# Reshaping a nanobody against an Aeropyrum DUF371 protein

The target is a DUF371 domain-containing protein from Aeropyrum, possibly a single domain of it. The binder is a nanobody, numbered sequentially rather than by an antibody scheme.

Target sequence: MGRWLFFQAWGHPNVRATHRTTFEITSDDYLTPRGDCIIGIRSSVTPRSLPQWFKSIARSPDSIIVVVLCSEGVCDTAVGRGHPGLSLGDGRRMVFRRSSFVGPETVMIGSSKAAADLRRDLIEMLRRGAALRVGMTVVRRSEVEGGGLQPPAAGPHDSDGRAWEALN

Starting nanobody: QVQLAESGGGLVQPGGSLRLSCSASGGYFGILAMGWYRQAPGKQRELVASILIIGIRLTNYADSVKGRFTISRDNVEKRVYLEMNNLKPEDTAVYYCNALGFEEEYWGQGTQVTVSS

Predicted starting complex, target first:
Amino acid sequence: MGRWLFFQAWGHPNVRATHRTTFEITSDDYLTPRGDCIIGIRSSVTPRSLPQWFKSIARSPDSIIVVVLCSEGVCDTAVGRGHPGLSLGDGRRMVFRRSSFVGPETVMIGSSKAAADLRRDLIEMLRRGAALRVGMTVVRRSEVEGGGLQPPAAGPHDSDGRAWEALN
Amino acid sequence: QVQLAESGGGLVQPGGSLRLSCSASGGYFGILAMGWYRQAPGKQRELVASILIIGIRLTNYADSVKGRFTISRDNVEKRVYLEMNNLKPEDTAVYYCNALGFEEEYWGQGTQVTVSS
């Protein structure tokens, strides 16, 4: 099955997820309403603690990063790229960006979604303080079967019934 | 709770083709990815191909099978397929279906593929 990293964070009543260019998962144990990019607190993983196999591939210029975000069976997905300049050195904040900006907290650039683009029913679960379960993988673009980056149609057996985004 | 059932294995001549099928029951919801591993006698189990079940169709292949094998999914029928073409004796192994969830990994019982003249 290719390698996946799994970890957990928690929602919080102050999760708003209205930021238009990023979303963030933090190891902090607090969240104020001003943190409108933050969707999870008390994360068990930070950029610094990412395993070396993930960091190695994420620094490839052709890397694709997939993140799956679930709470109480409601799931959303964001897809983006790594970058050779990722230090992955921050010990607190994990940031997923629509832009190409790289800082120590940056895990993904060119993200298909920022906080405002995430499903509102997922965000509602997180506002109730539910667990945020995170799965992440990284692959090289050369490993992707050609033409398969378009969103799938929602299937009758998908529990959330929602279309998924594809890489642009 | 998820149960995986493989089918489609068998004996073929070199250059032949087989199609493996894996059906998931009991909880296809919550599975992130599925794939195929294989194990020849005396060797470690190795990844053959994997496909993302949730979201976009993202596939990954072992180098030894690229261009010959194709993995696909049918989320409606809760199945994953492995189309194996131009089979070689070194493809002889027990092939296992695998499903990855957030907290558990699931395995089928395996199906034998033998490539021999």

The site centers on target strands carrying Phe6, Val68, Cys70, Val79 and Arg133, bordered by loops holding Met1, Trp4 and Glu145. All three CDRs and some framework residues touch it.

All structures and binding effects here are computed, and would need confirming by experiment. Each mutant is built on and compared with the baseline, the best design so far.

## 1. L58I + L100M

This pair gives a predicted gain and becomes the baseline. The pose shifts, and Ile58 in CDR2 keeps target Val144 while trading Val139 for Met1 and Leu149. In CDR3, Met100 stays on target Trp4 and Phe6 but leaves Met1. Both changes preserve hydrophobic character, and neither can be credited separately.

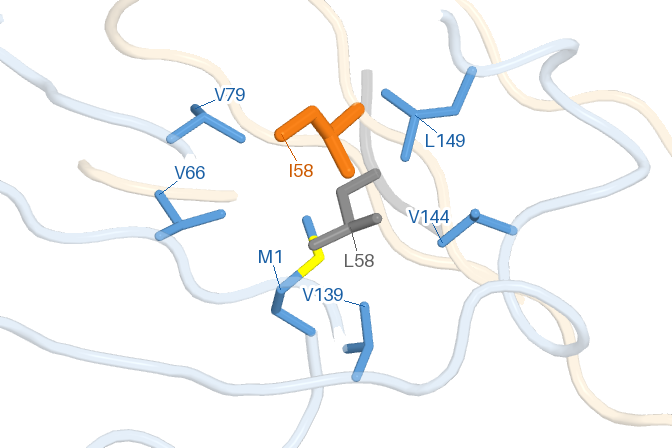
L58I near target Met1, Val144 and Leu149, with the old side chain gray, the new one orange and target residues blue. Dashes in these pictures mark polar contacts in a single prediction; only those that persist from model to model count as bonds in the text.

## 2. I31F + L32W + M34K + I53F

Predicted binding is sharply reduced, and no reliable pose emerges. In the baseline, binder Leu32 rests on target Trp4 and Phe6, while binder Met34 and Ile53 meet target Trp164. Bulky rings may crowd these contacts, and lysine adds a charge where there was hydrophobic packing.

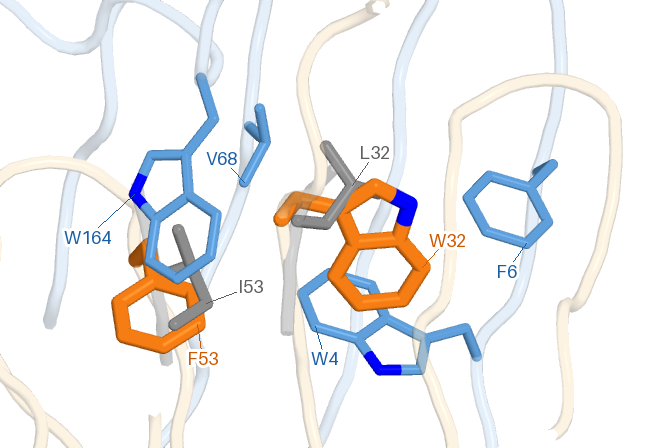
L32W and I53F, overlaid on the earlier pose, with target Trp4, Phe6, Val68 and Trp164.

## 3. L32M + G55L + M100E + F102W

The result is a large predicted loss, with no dependable placement. Glu100 replaces a side chain lying on target Trp4 and Phe6, aromatics that offer its charge no partner. Trp102 enlarges a CDR3 ring nestled among target Phe6, Val68, Cys70 and Arg133 through Gly135. Either could be costly, as could the other changes.

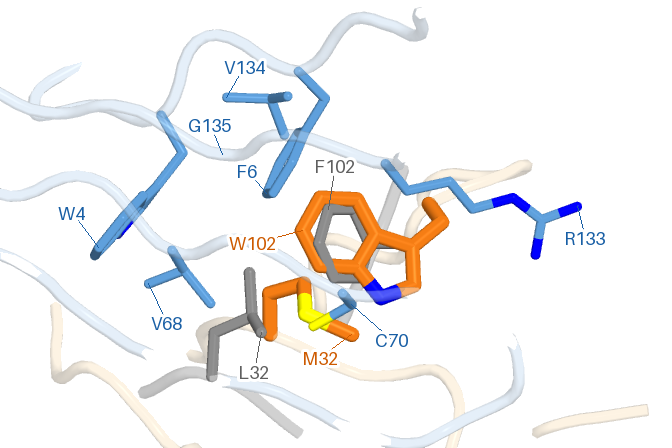
F102W and L32M with target Trp4, Phe6, Val68, Cys70 and Arg133.

## 4. Y28E + F29R + I31F + S50N

This mutant comes out far behind in the prediction, and its pose is uncertain. It replaces binder Phe29, which lies against target Gly73, and Ser50, which hydrogen-bonds to the backbone of target Met1. Exchanging CDR1 aromatics for charges may also disturb that loop.

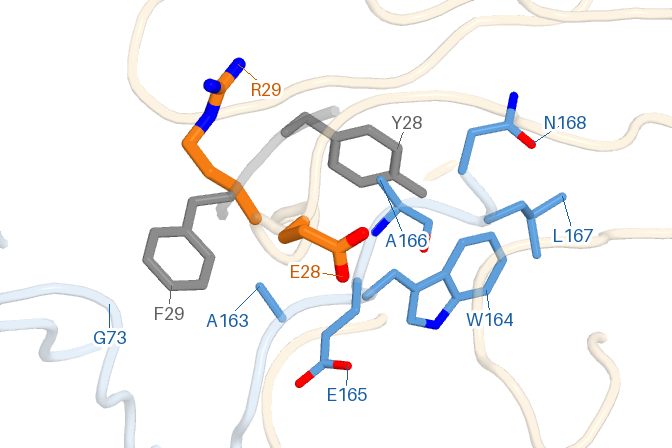
F29R and Y28E, overlaid on the earlier pose, near target Gly73, Glu165 and Ala166.

## 5. I56P

The modelled interface improves, and the change is carried forward. Like the isoleucine before it, Pro56 in CDR2 contacts target Val79. As the pose shifts, binder Ile54 exchanges packing against target Thr77 for a backbone hydrogen bond to it. Proline restricts the backbone, so it may hold the loop in a shape suited to this strand.

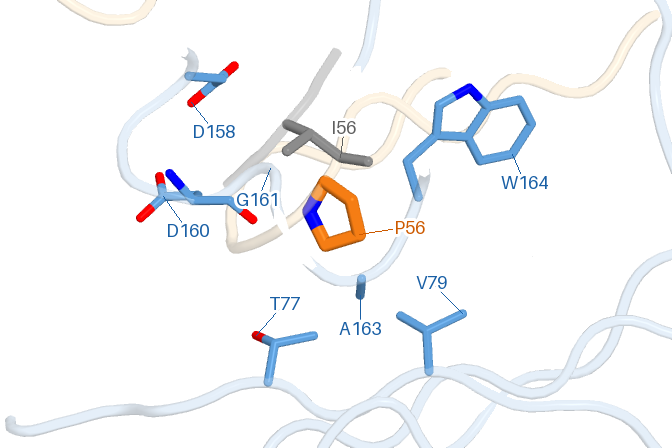
I56P beside target Thr77 and Val79.

## 6. G30D + L32V + I54V + M100I

Predicted binding is improved, making this the baseline. The pose moves again, and Asp30 forms a salt bridge with target Arg133, where glycine had no lasting contact. Val32 retains target Trp4, Phe6 and Val68. Val54 keeps target Val68 and the Thr77 bond, trading Cys75 for Ala163. Ile100 adds target Gly2 to Trp4 and Phe6. Charge pairing and compact branched side chains may both contribute.

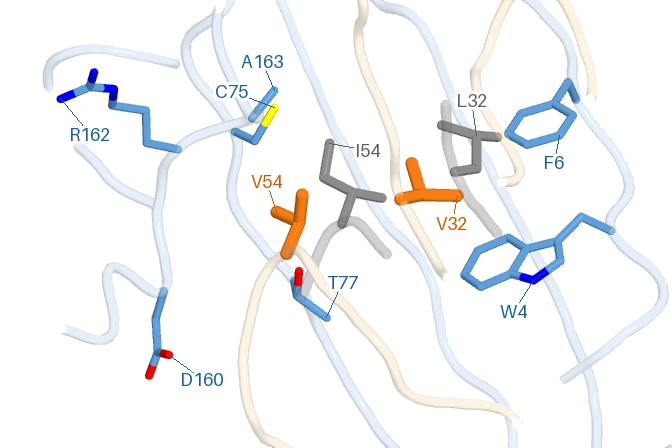
I54V and L32V with target Trp4, Phe6, Cys75, Thr77 and Ala163.

## 7. I53F + F102L

The modelled interface deteriorates severely, leaving no trustworthy pose. Leucine is hydrophobic but lacks the flat ring with which binder Phe102 spans target Phe6, Val68 and Cys70. The added bulk of Phe53, where isoleucine met target Trp164, could also be responsible.

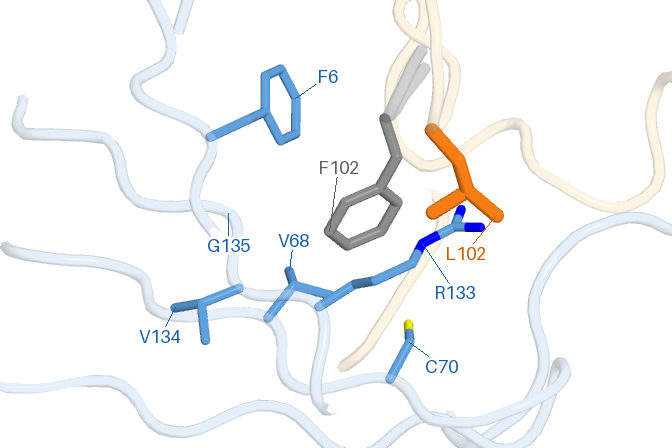
F102L, overlaid on the earlier pose, with target Phe6, Val68, Cys70 and Arg133.

## 8. I53A

Predicted binding is essentially unchanged, so the baseline stays. Ala53 in CDR2 no longer reaches target Trp164, and salt bridges from binder Arg57 and Arg73 to target Asp158 also disappear. These contacts with the target's C-terminal stretch apparently contribute little.

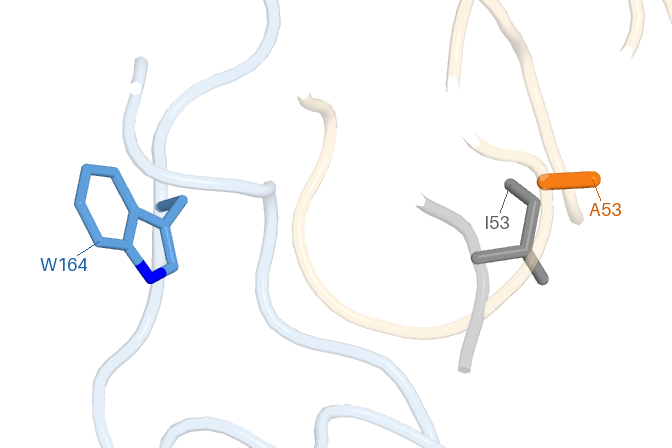
I53A beside target Trp164.

## 9. S50E + G101E

These changes bring a large predicted loss. In a shifted pose, Glu50 hydrogen-bonds to the backbone of target Gly2 as well as Met1, while Glu101 finds no stable partner. Binder Asn60 loses its bond to target Met1, and binder Ile100 leaves target Gly2. The new bonding may not repay the cost of drawing charged groups out of water.

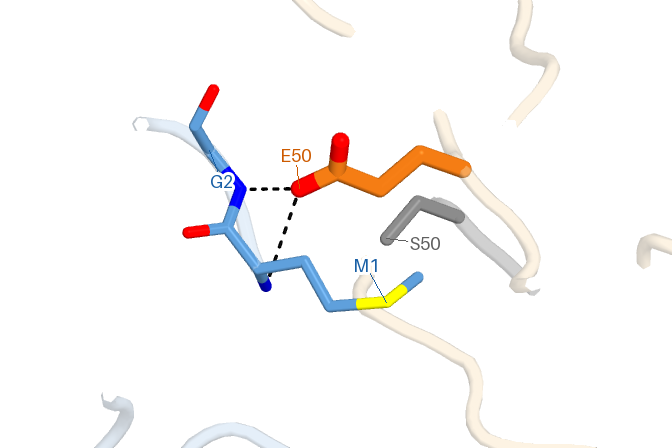
S50E next to target Met1 and Gly2.

## 10. F102Y

Predicted binding is greatly reduced, and the nanobody cannot be placed with confidence. Tyrosine adds only a hydroxyl to the ring. The largely nonpolar pocket around target Phe6, Val68 and Cys70 probably offers it neither room nor a hydrogen-bond partner.

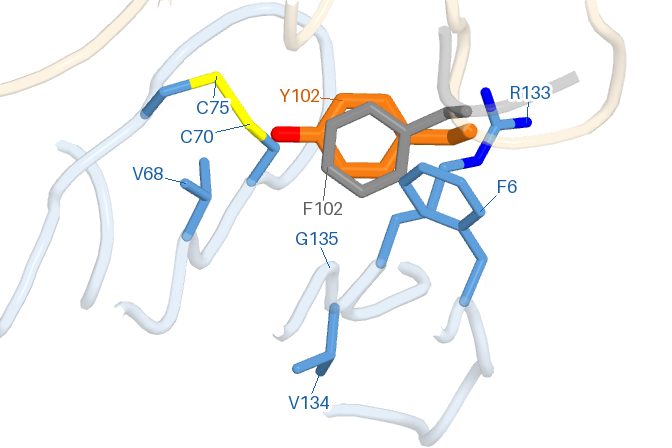
F102Y among target Phe6, Val68, Cys70, Cys75 and Arg133.

## 11. G27F + F29Y + A33I + F102Q

The prediction puts this mutant far behind, without a credible pose. Gln102 substitutes a polar amide for the pocket-filling ring. CDR1 also gains bulk, including at position 33, where alanine sat against target Trp4. The individual effects cannot be separated.

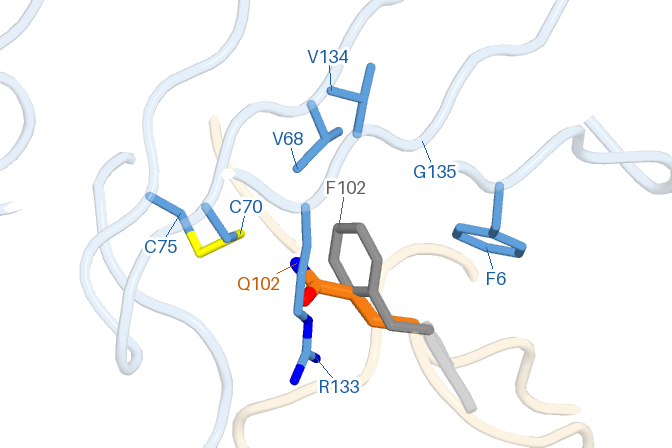
F102Q, overlaid on the earlier pose, with target Phe6, Val68, Cys70 and Arg133.

## 12. S50L + I51V

A predicted gain makes this pair the baseline. Leu50 in CDR2 replaces serine's hydrogen bond to target Met1 with packing against that residue, which Val51, like Ile51, only grazes. Binder Thr59 gains a main-chain hydrogen bond with target Glu145, and binder Asn60 bonds to the backbone of target Glu143. Leucine plausibly suits the nonpolar methionine, though it is not tested alone.

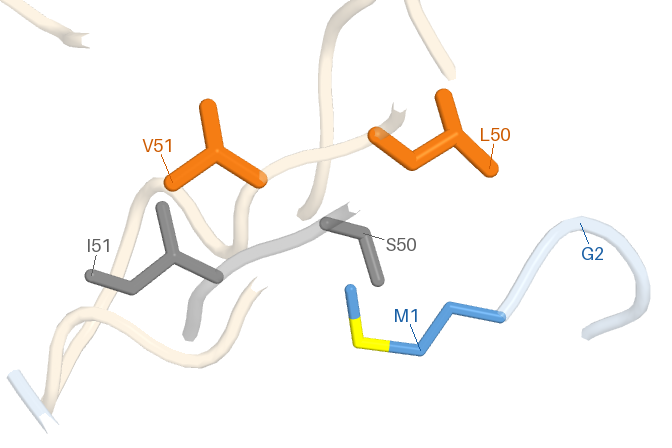
S50L and I51V near target Met1 and Gly2.

## 13. I100L

The modelled interface deteriorates markedly. Leu100 still touches target Trp4 and Phe6 but loses Gly2. In CDR2, Val54 loses its bond to target Thr77, while Leu52 and Ile58 leave target Val66 and Val79, respectively. Isoleucine branches closer to the backbone, which may help seat this baseline, although the local contacts hardly explain so large an effect.

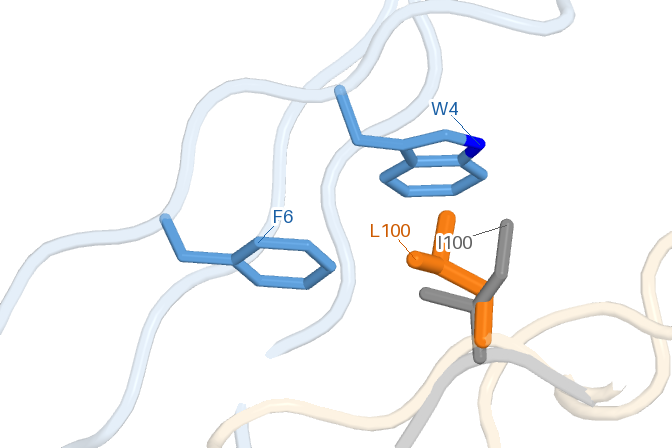
I100L with target Trp4 and Phe6, the old binder overlaid on the new pose.

## 14. V32S + V54N

The predicted loss is large, and no convincing pose remains. Both binder valines lay against target Val68, with Val32 also covering target Trp4 and Phe6. Polar replacements probably match this water-avoiding surface poorly.

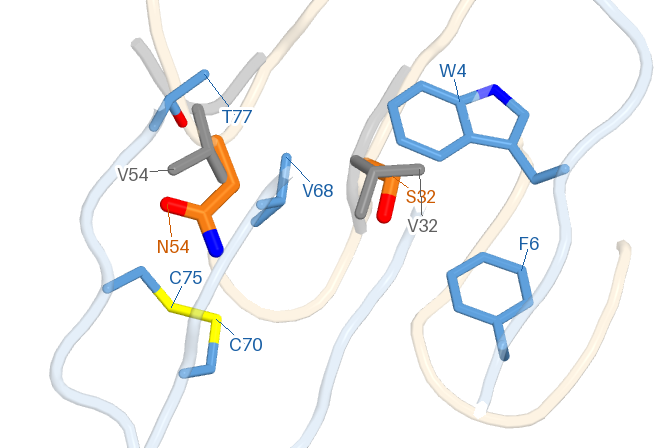
V54N and V32S, overlaid on the earlier pose, with target Trp4, Phe6, Val68 and Thr77.

## 15. F29S + V32L + R57D + I58L

This combination comes out behind in the prediction. Ser29 gives up target Gly73, Leu32 loses target Val68, and Leu58 trades target Val79 for Leu149. Asp57 gains a main-chain bond with target Gly147, but binder Ile100 and Phe102 lose target Phe6 and Val68, respectively. Thinner packing across the strands may outweigh the new bond.

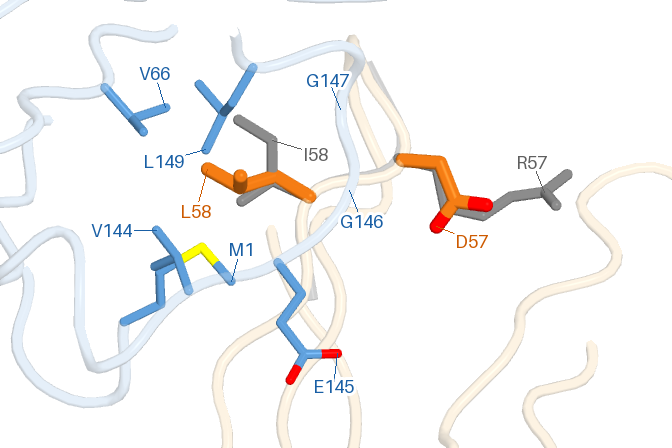
I58L and R57D with target Met1, Val144, Gly147 and Leu149.

## 16. V32I + L50S + V51I + I58L

Predicted binding is reduced. Ile32 keeps valine's partners, and Ser50 regains its bond to the backbone of target Met1. However, Leu58 again misses target Val79, and binder Ile100 loses target Gly2. Returning positions 50, 51 and 58 to their starting residues may undo earlier gains.

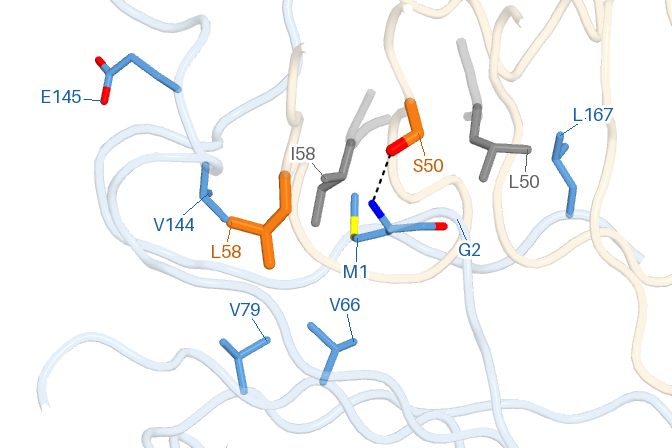
I58L and L50S with target Met1, Gly2, Val79 and Val144.

## 17. F102P

A large predicted loss follows, with the pose unresolved. Proline's small ring is unlikely to fill the space that binder Phe102 occupies between target Phe6, Cys70 and Arg133, and it may also bend CDR3.

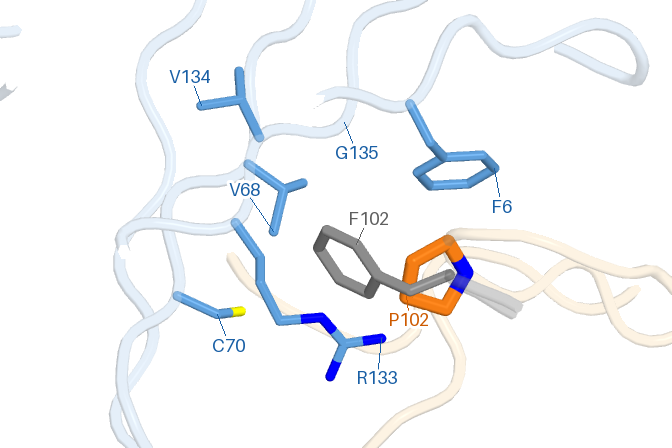
F102P, overlaid on the earlier pose, with target Phe6, Val68, Cys70 and Arg133.

## The final design and what this target wants

The best design is mutant 12, which differs from the start by G30D + L32V + S50L + I51V + I54V + I56P + L58I + L100I. It comes out far ahead of the start in the prediction, with a confidently modelled interface.

Final nanobody: QVQLAESGGGLVQPGGSLRLSCSASGGYFDIVAMGWYRQAPGKQRELVALVLIVGPRITNYADSVKGRFTISRDNVEKRVYLEMNNLKPEDTAVYYCNAIGFEEEYWGQGTQVTVSS

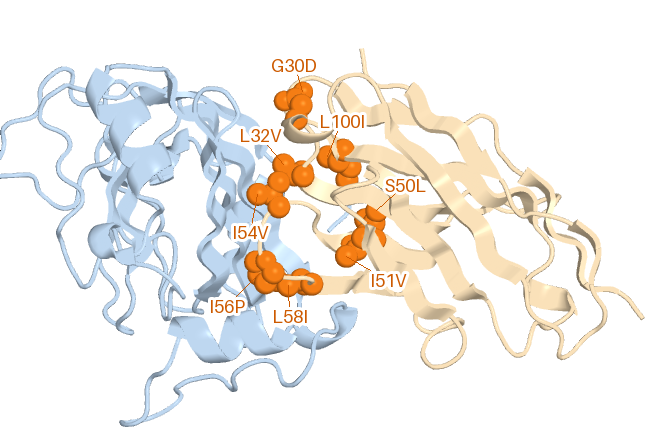
The final complex, with the target pale blue, the binder pale orange and side chains that differ from the start as orange spheres.

The predictions favor closely fitted hydrophobic side chains over the target's strands. The clearest preferences, each tested by single changes, are binder Phe102 in the pocket by target Phe6, Val68 and Cys70, Ile100 against target Gly2, Trp4 and Phe6, and Pro56 beside target Thr77 and Val79.

With support only from combined changes, they also favor binder Val32 and Val54 on target Val68, Leu50 and Ile58 on target Met1, and Asp30 joining binder Glu103 in pairing with target Arg133. Binder Thr59 and Asn60 add hydrogen bonds to the target backbone at Glu145 and Glu143, while the Ile53 side chain appears dispensable.

The predictions argue against replacing binder Phe102, even with tyrosine, or exchanging Ile100 for leucine. Less decisively, they discourage extra bulk in CDR1 and polar or charged side chains facing the target's hydrophobic patch.